Side-chain replacements in a nanobody against a DinB-like protein

The target was a DinB-like domain-containing protein from Actinomycetota: MTITPDTKDWTWVLREACPECGFTAAAAPPQDVADRIRQHPARWARVLGRADAAVRPSRGVWSPTEYAAHVRDMYRVFDERLRLVQEVDDPEFADWDQDEAAIAGDYASLVPEDVADDLATAIGRIAATLDAVPGQGWVRPCRRSNGSVFTAGSLAQYMLHDDVHHLHDVAG

The starting binder was a nanobody (VHH): QLQLVESGGGLVQAGGSMRLSCAASGTLNFTLDGWHRQAPGKQRELVAKIDDGRTYYDDSVKGRFTISRDNTKNTVYLQMNSLKVEDTAVYYCAALIRSSYGAYYWGQGTQVTVSS

Co-folded model of the target and the binder:
């Protein structure tokens, strides 16, 4: 059983508050993102300790474990992207298909404790990458193959929204 | 780091020929991937690609364009023959950065203008 693909462009969240989770990019300066995400492993660990952590609440909605695995993989992708934007002028990143990644990674079979550990590791790695960004490094441009344009800073804010949003989805 | 320098563009009459080159340098691990173009008001499209000795051409240029690579010079070429007005575009070479999730670096482009 597959989750319905999310085809919407979420880049608007960089300009407006998210009506669902309340995220506001203006309240999350890029320089603060590393410290923000360092607080998230404990929140995810509590969510993934629930008895129903691996249970989908309905046919079309991921379990908390599947959402956490998605956030883990998102951080792995964005760690590479944030490092590349410091080394290459205006790199163009291939689209990452989260639904294909979920199928290939067999998210439905993952063990909550293992995902919690993997996610904490992924967060630690990208937090270190973010700490290493020099001041002018935040304004360096990049783009996705679908045409979305970012800076390293707005890319960091964009990924933070994904984590915040999915913590909201799972009441973490 | 990575640098791509396209050259060889300019103005040419329909039916004419032109050769583009793209020289690459830098410390990043990459493969020169091929040529793309962007016509005014249109999206960038793949024109020709060379990967491990195999070539690909968009149907609109098959038989007219030839891609080749000189690995000793880190340079990729596009020979364009029988040029048409619709080939008018900015031509970009692309480097595929060796990475887990895929990234491209694009040159600044070289203008090709085909007059009728």

Residues are numbered sequentially along each chain, not by an antibody scheme. Nothing was measured in the lab: every structure and outcome was a computed prediction.

The nanobody's third binding loop, CDR3, lay along a target helix and the loop that followed it. Binder Ser99, Ser100 and Tyr101 gathered around Glu80 of that helix, while Ile97, Ala103 and Tyr105 covered a patch that included target Leu84, Val88 and Phe93. The backbones of binder Gly102 and Tyr104 paired with those of target Ala94 and Glu92. From the framework, Gln1 touched target Glu87, while Arg44 formed a salt bridge and Trp106 a hydrogen bond with target Glu92. Each variant was built on and compared with the baseline, the best design up to that point.

1. S99T, in CDR3, was predicted to improve binding and was kept. Like serine, threonine rested against target Glu80 and hydrogen-bonded to it. Its added methyl group may have steadied the hydroxyl in a useful orientation.

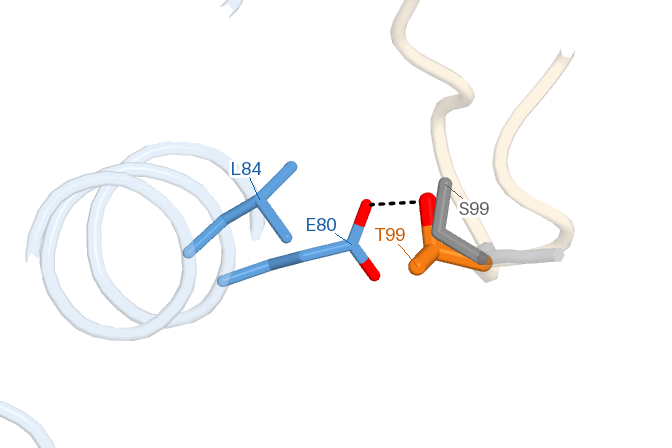
S99T beside target Glu80 and Leu84, with the old side chain gray, the new one orange and target residues blue. Each close-up shows one of several predicted models, with close polar atoms joined by dashes; some don't hold up in repeat predictions, and the text doesn't count them.

2. Y104T, further along CDR3, outperformed the baseline in silico and was carried forward. The backbone hydrogen bond to target Glu92 was unchanged, so the contacts did not explain the gain. Threonine, being β-branched, may better suit the extended conformation typical of such backbone pairing.

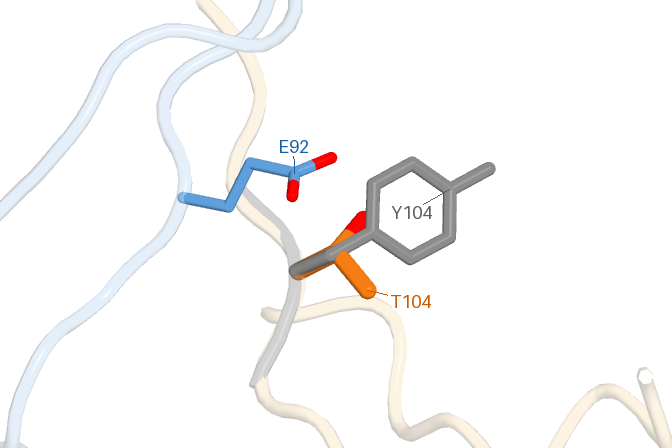
Y104T with target Glu92.

3. L28M, in CDR1, left predicted affinity about the same and was not kept. Leucine had only grazed target Leu84, Glu87 and Val88, whereas flexible methionine settled against Leu84 and Val88. Closer hydrophobic contact was not enough in itself.

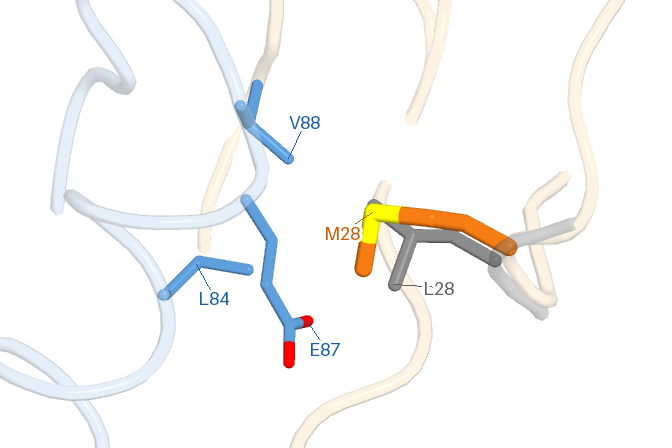
L28M beside target Leu84, Glu87 and Val88.

4. L28V+D33E, both in CDR1, was computed to be favorable and became the baseline. Valine sat against target Glu87 and Val88, which leucine had merely brushed, while binder residue 33 made no lasting target contact before or after. A snugger fit of the compact valine is plausible, but neither replacement was tested alone, so neither can take the credit.

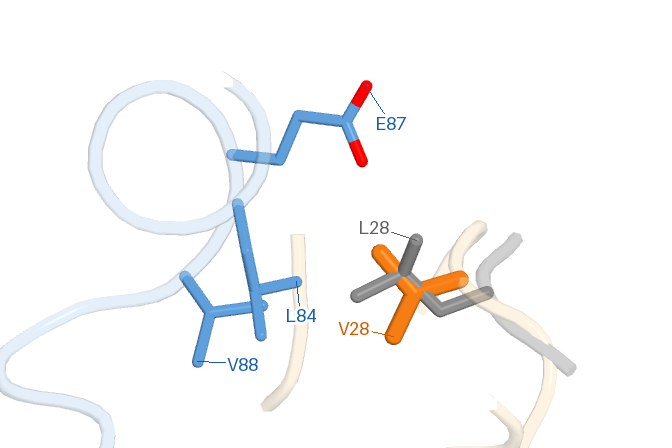
L28V beside target Leu84, Glu87 and Val88.

5. Y101F, in CDR3, gave a much lower predicted affinity and was discarded. Phenylalanine preserved the packing against target Arg76, Val77 and Glu80, and the backbone hydrogen bond to Glu80. The contacts thus left the loss unexplained, although tyrosine's hydroxyl may suit these charged neighbors better than a bare ring does.

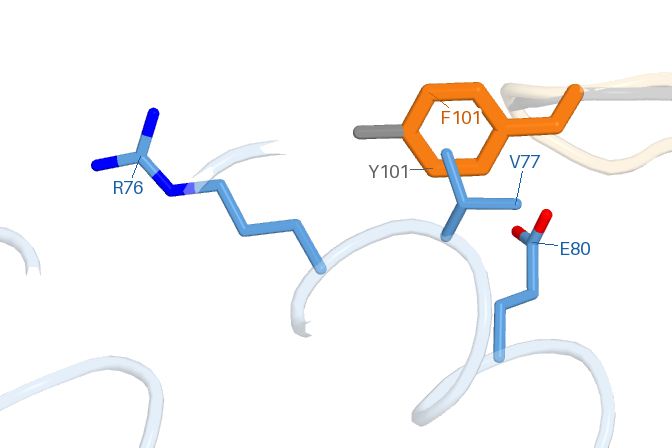
Y101F with target Arg76, Val77 and Glu80.

6. A103H, in CDR3, was predicted to impair binding severely, and alanine stayed. Its methyl group had lain against target Phe93, but the histidine variant could not be placed reliably on the target. The space was probably too tight for a bulky, polar ring.

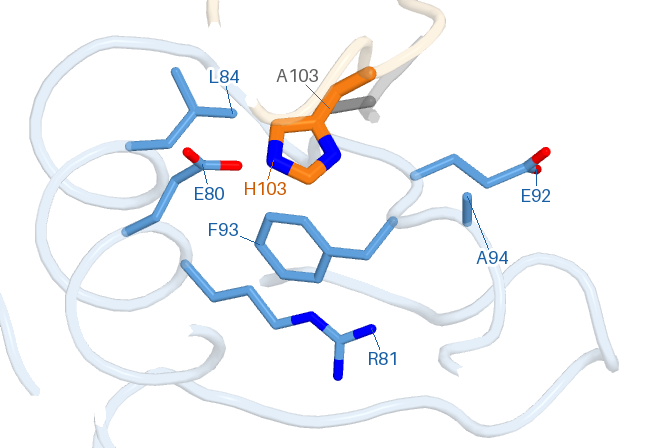
A103H laid onto the earlier design's pose, among target Glu80, Arg81, Leu84, Glu92, Phe93 and Ala94.

7. Y101E underperformed by a wide margin in silico and was dropped. Glutamate touched target Val77 and Trp96 but gave up tyrosine's contacts with Arg76 and Glu80. Binder Thr99 also lost its hold on target Glu80, although neighboring Ser100 gained a hydrogen bond to it. Removing the ring and bringing two negative charges together likely disturbed the loop.

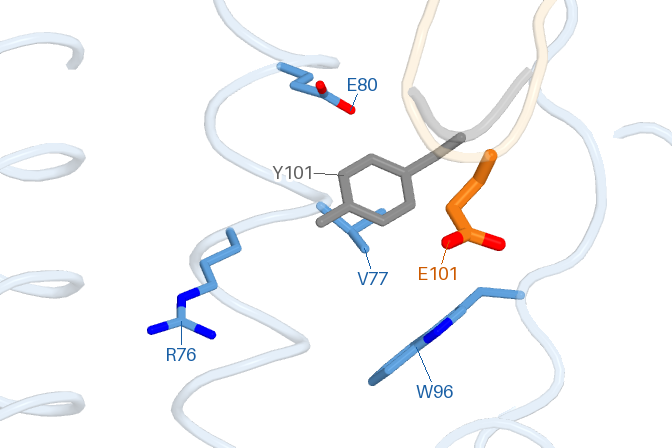
Y101E with target Arg76, Val77, Glu80 and Trp96.

8. Y105W, at the end of CDR3, was computed to be strongly unfavorable and was not adopted. Tyrosine had covered target Val88 and Asp89, whereas tryptophan kept only Val88. A backbone hydrogen bond that by now joined binder Gln1 to target Glu87 also disappeared, suggesting that the broader ring displaced the nanobody's N-terminus.

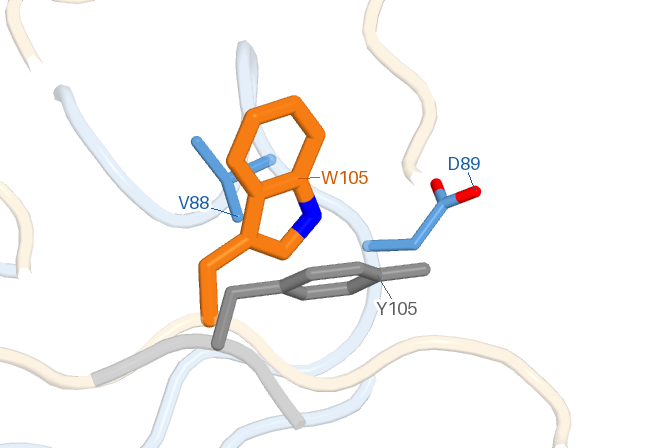
Y105W beside target Val88 and Asp89.

9. L96K+S100T, both in CDR3, performed on a par with the baseline in silico, and neither replacement was kept. Binder residue 96 had no stable contact with the target as leucine or lysine. Threonine retained serine's hydrogen bond to target Glu80, which came from the backbone.

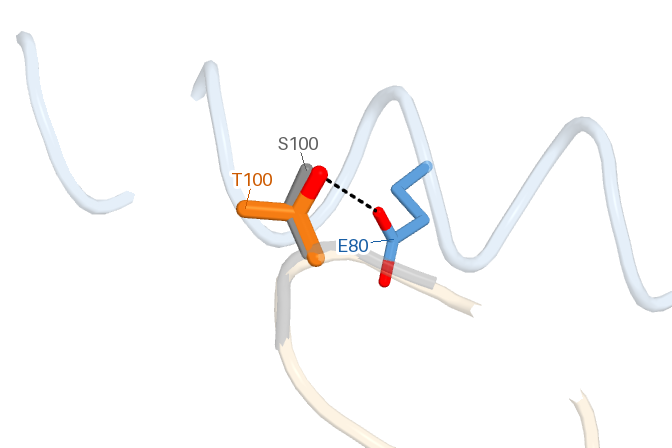
S100T, from L96K+S100T, with target Glu80.

10. S100T alone was computed to be neutral, so serine remained. The backbone bond to target Glu80 again persisted, and the extra methyl group found no new partner. Read with the previous variant, this implied that L96K had also mattered little.

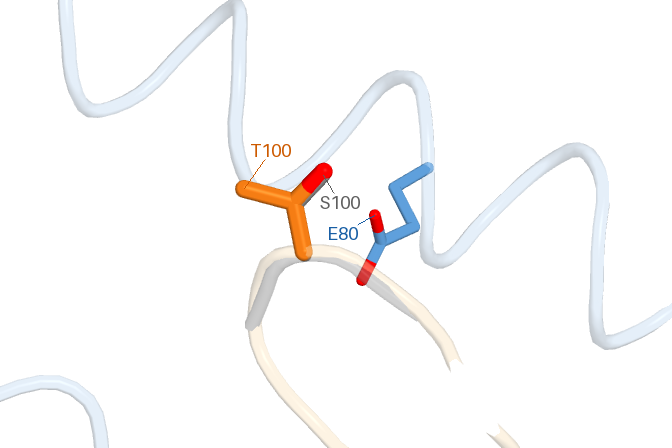
S100T with target Glu80.

11. Y101W made no appreciable difference to predicted affinity, and tyrosine was retained. Tryptophan reproduced the packing on target Arg76, Val77 and Glu80, along with the backbone bond to Glu80. Unlike phenylalanine or glutamate, both tolerated residues combine an aromatic ring with a hydrogen-bond donor. That may be what this site prefers, though no bond from either donor was seen.

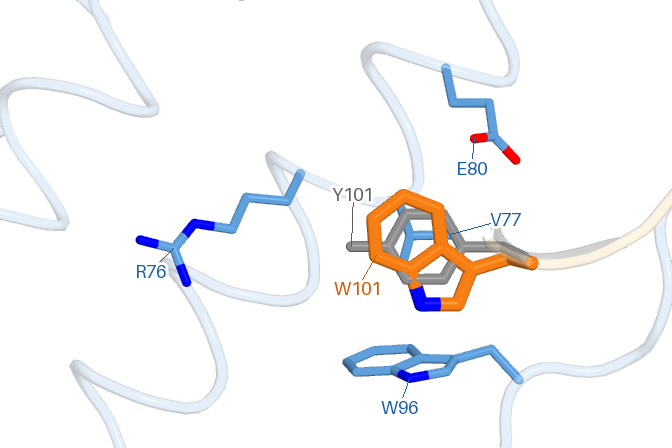
Y101W with target Arg76, Val77, Glu80 and Trp96.

12. With T99K, predicted affinity was far lower, and the baseline stood. Threonine had packed against target Glu80 and hydrogen-bonded to it, while the lysine variant yielded no trustworthy binding geometry. Although opposite charges attract, lysine was perhaps too long for a site that accepted serine and threonine.

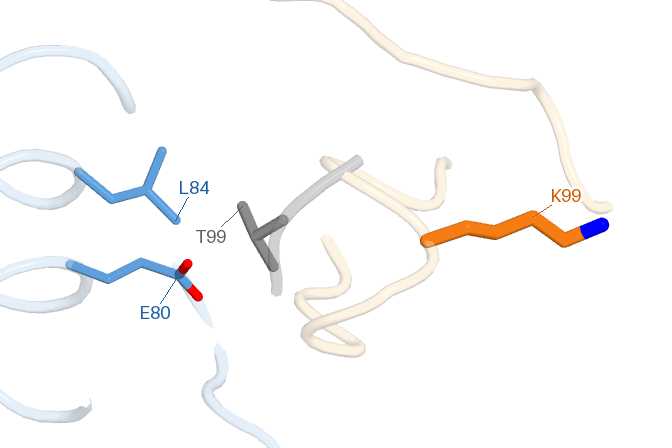
T99K laid onto the earlier design's pose, beside target Glu80 and Leu84.

13. V28F was predicted to impair binding and was set aside. Phenylalanine added target Leu84 to valine's contacts with Glu87 and Val88, but binder Gln1 lost its backbone bond to target Glu87. The rigid ring may have crowded the N-terminus, costing more than the added packing returned.

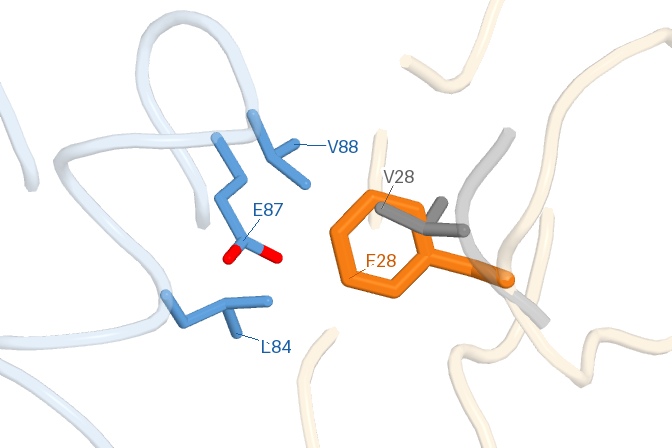
V28F beside target Leu84, Glu87 and Val88.

14. T104Y, a return to the starting residue, underperformed in silico, so threonine stayed. Both residues made the same backbone bond to target Glu92. The preference seen in variant 2 therefore survived the CDR1 changes, again with no contact to account for it.

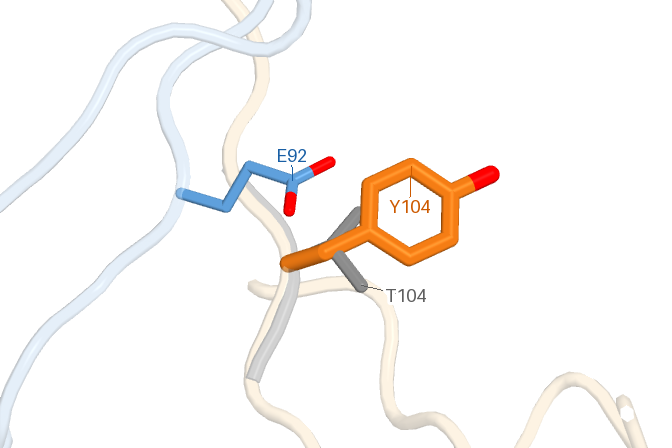
T104Y with target Glu92.

15. V28N+T104M was computed to be highly unfavorable and was rejected. Polar asparagine lost valine's packing on target Glu87 and Val88, and the backbone bond from binder Gln1 to Glu87 vanished too. Methionine kept the backbone bond to target Glu92 but lacked threonine's branching. The visible losses were around position 28, yet either replacement could have contributed.

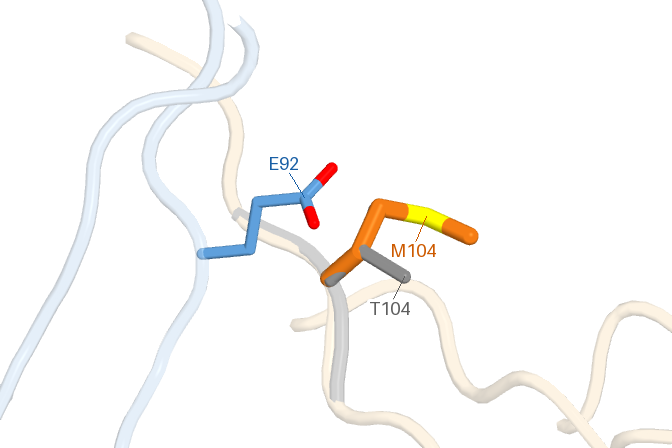
T104M with target Glu92.

16. S100K neither improved nor impaired predicted binding noticeably and was not carried forward. Lysine made the same backbone bond to target Glu80 as serine and added no salt bridge. Since serine, threonine and lysine fared alike, this position seemed to work mainly through its backbone.

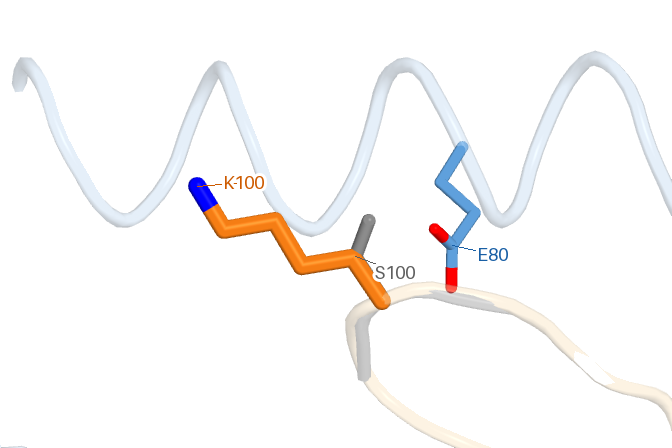
S100K with target Glu80.

17. For G102R, in CDR3, predicted affinity was much lower, and glycine remained. The backbone bond to target Ala94 survived, but adjacent binder Tyr101 lost contact with target Arg76. Glycine, which has no side chain, may permit a bend or close approach that positions the tyrosine.

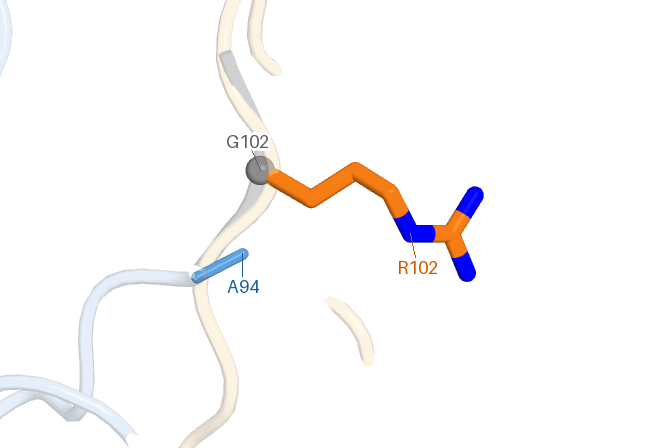
G102R with target Ala94.

The best design overall was variant 4, carrying L28V+D33E+S99T+Y104T: QLQLVESGGGLVQAGGSMRLSCAASGTVNFTLEGWHRQAPGKQRELVAKIDDGRTYYDDSVKGRFTISRDNTKNTVYLQMNSLKVEDTAVYYCAALIRTSYGATYWGQGTQVTVSS

It far outperformed the starting design in silico, and its interface was predicted with confidence. The original CDR3 contacts remained, joined by the packing of binder Val28 and the backbone bond of Gln1. The initial salt bridge from binder Arg44 was no longer seen.

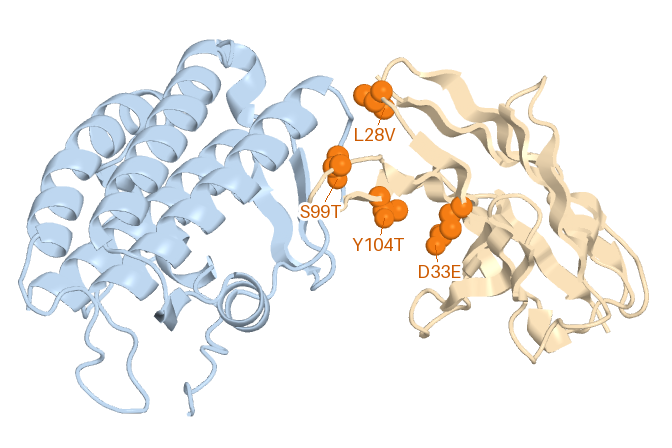
The whole final complex, with the target pale blue, the binder pale orange and side chains that differ from the start as orange spheres.

Against this target, the predictions favor a CDR3 that holds target Glu80 and pairs its backbone with target Glu92 and Ala94. On the binder, that means threonine's short hydroxyl-bearing side chain at 99, tyrosine or tryptophan at 101, glycine at 102, a small residue such as alanine at 103, and threonine rather than tyrosine at 104. Around target Val88, they favor binder Tyr105 and a compact hydrophobic residue at 28, although valine's gain came together with Glu33. Binder Ile97 and Trp106 also made contacts but were never varied, while positions 96 and 100 tolerated the changes tried. The predictions argue against long or bulky replacements at 99, 102 and 103, phenylalanine or glutamate at 101, and phenylalanine at 28 or tryptophan at 105, where the larger rings came with the loss of the N-terminal hydrogen bond.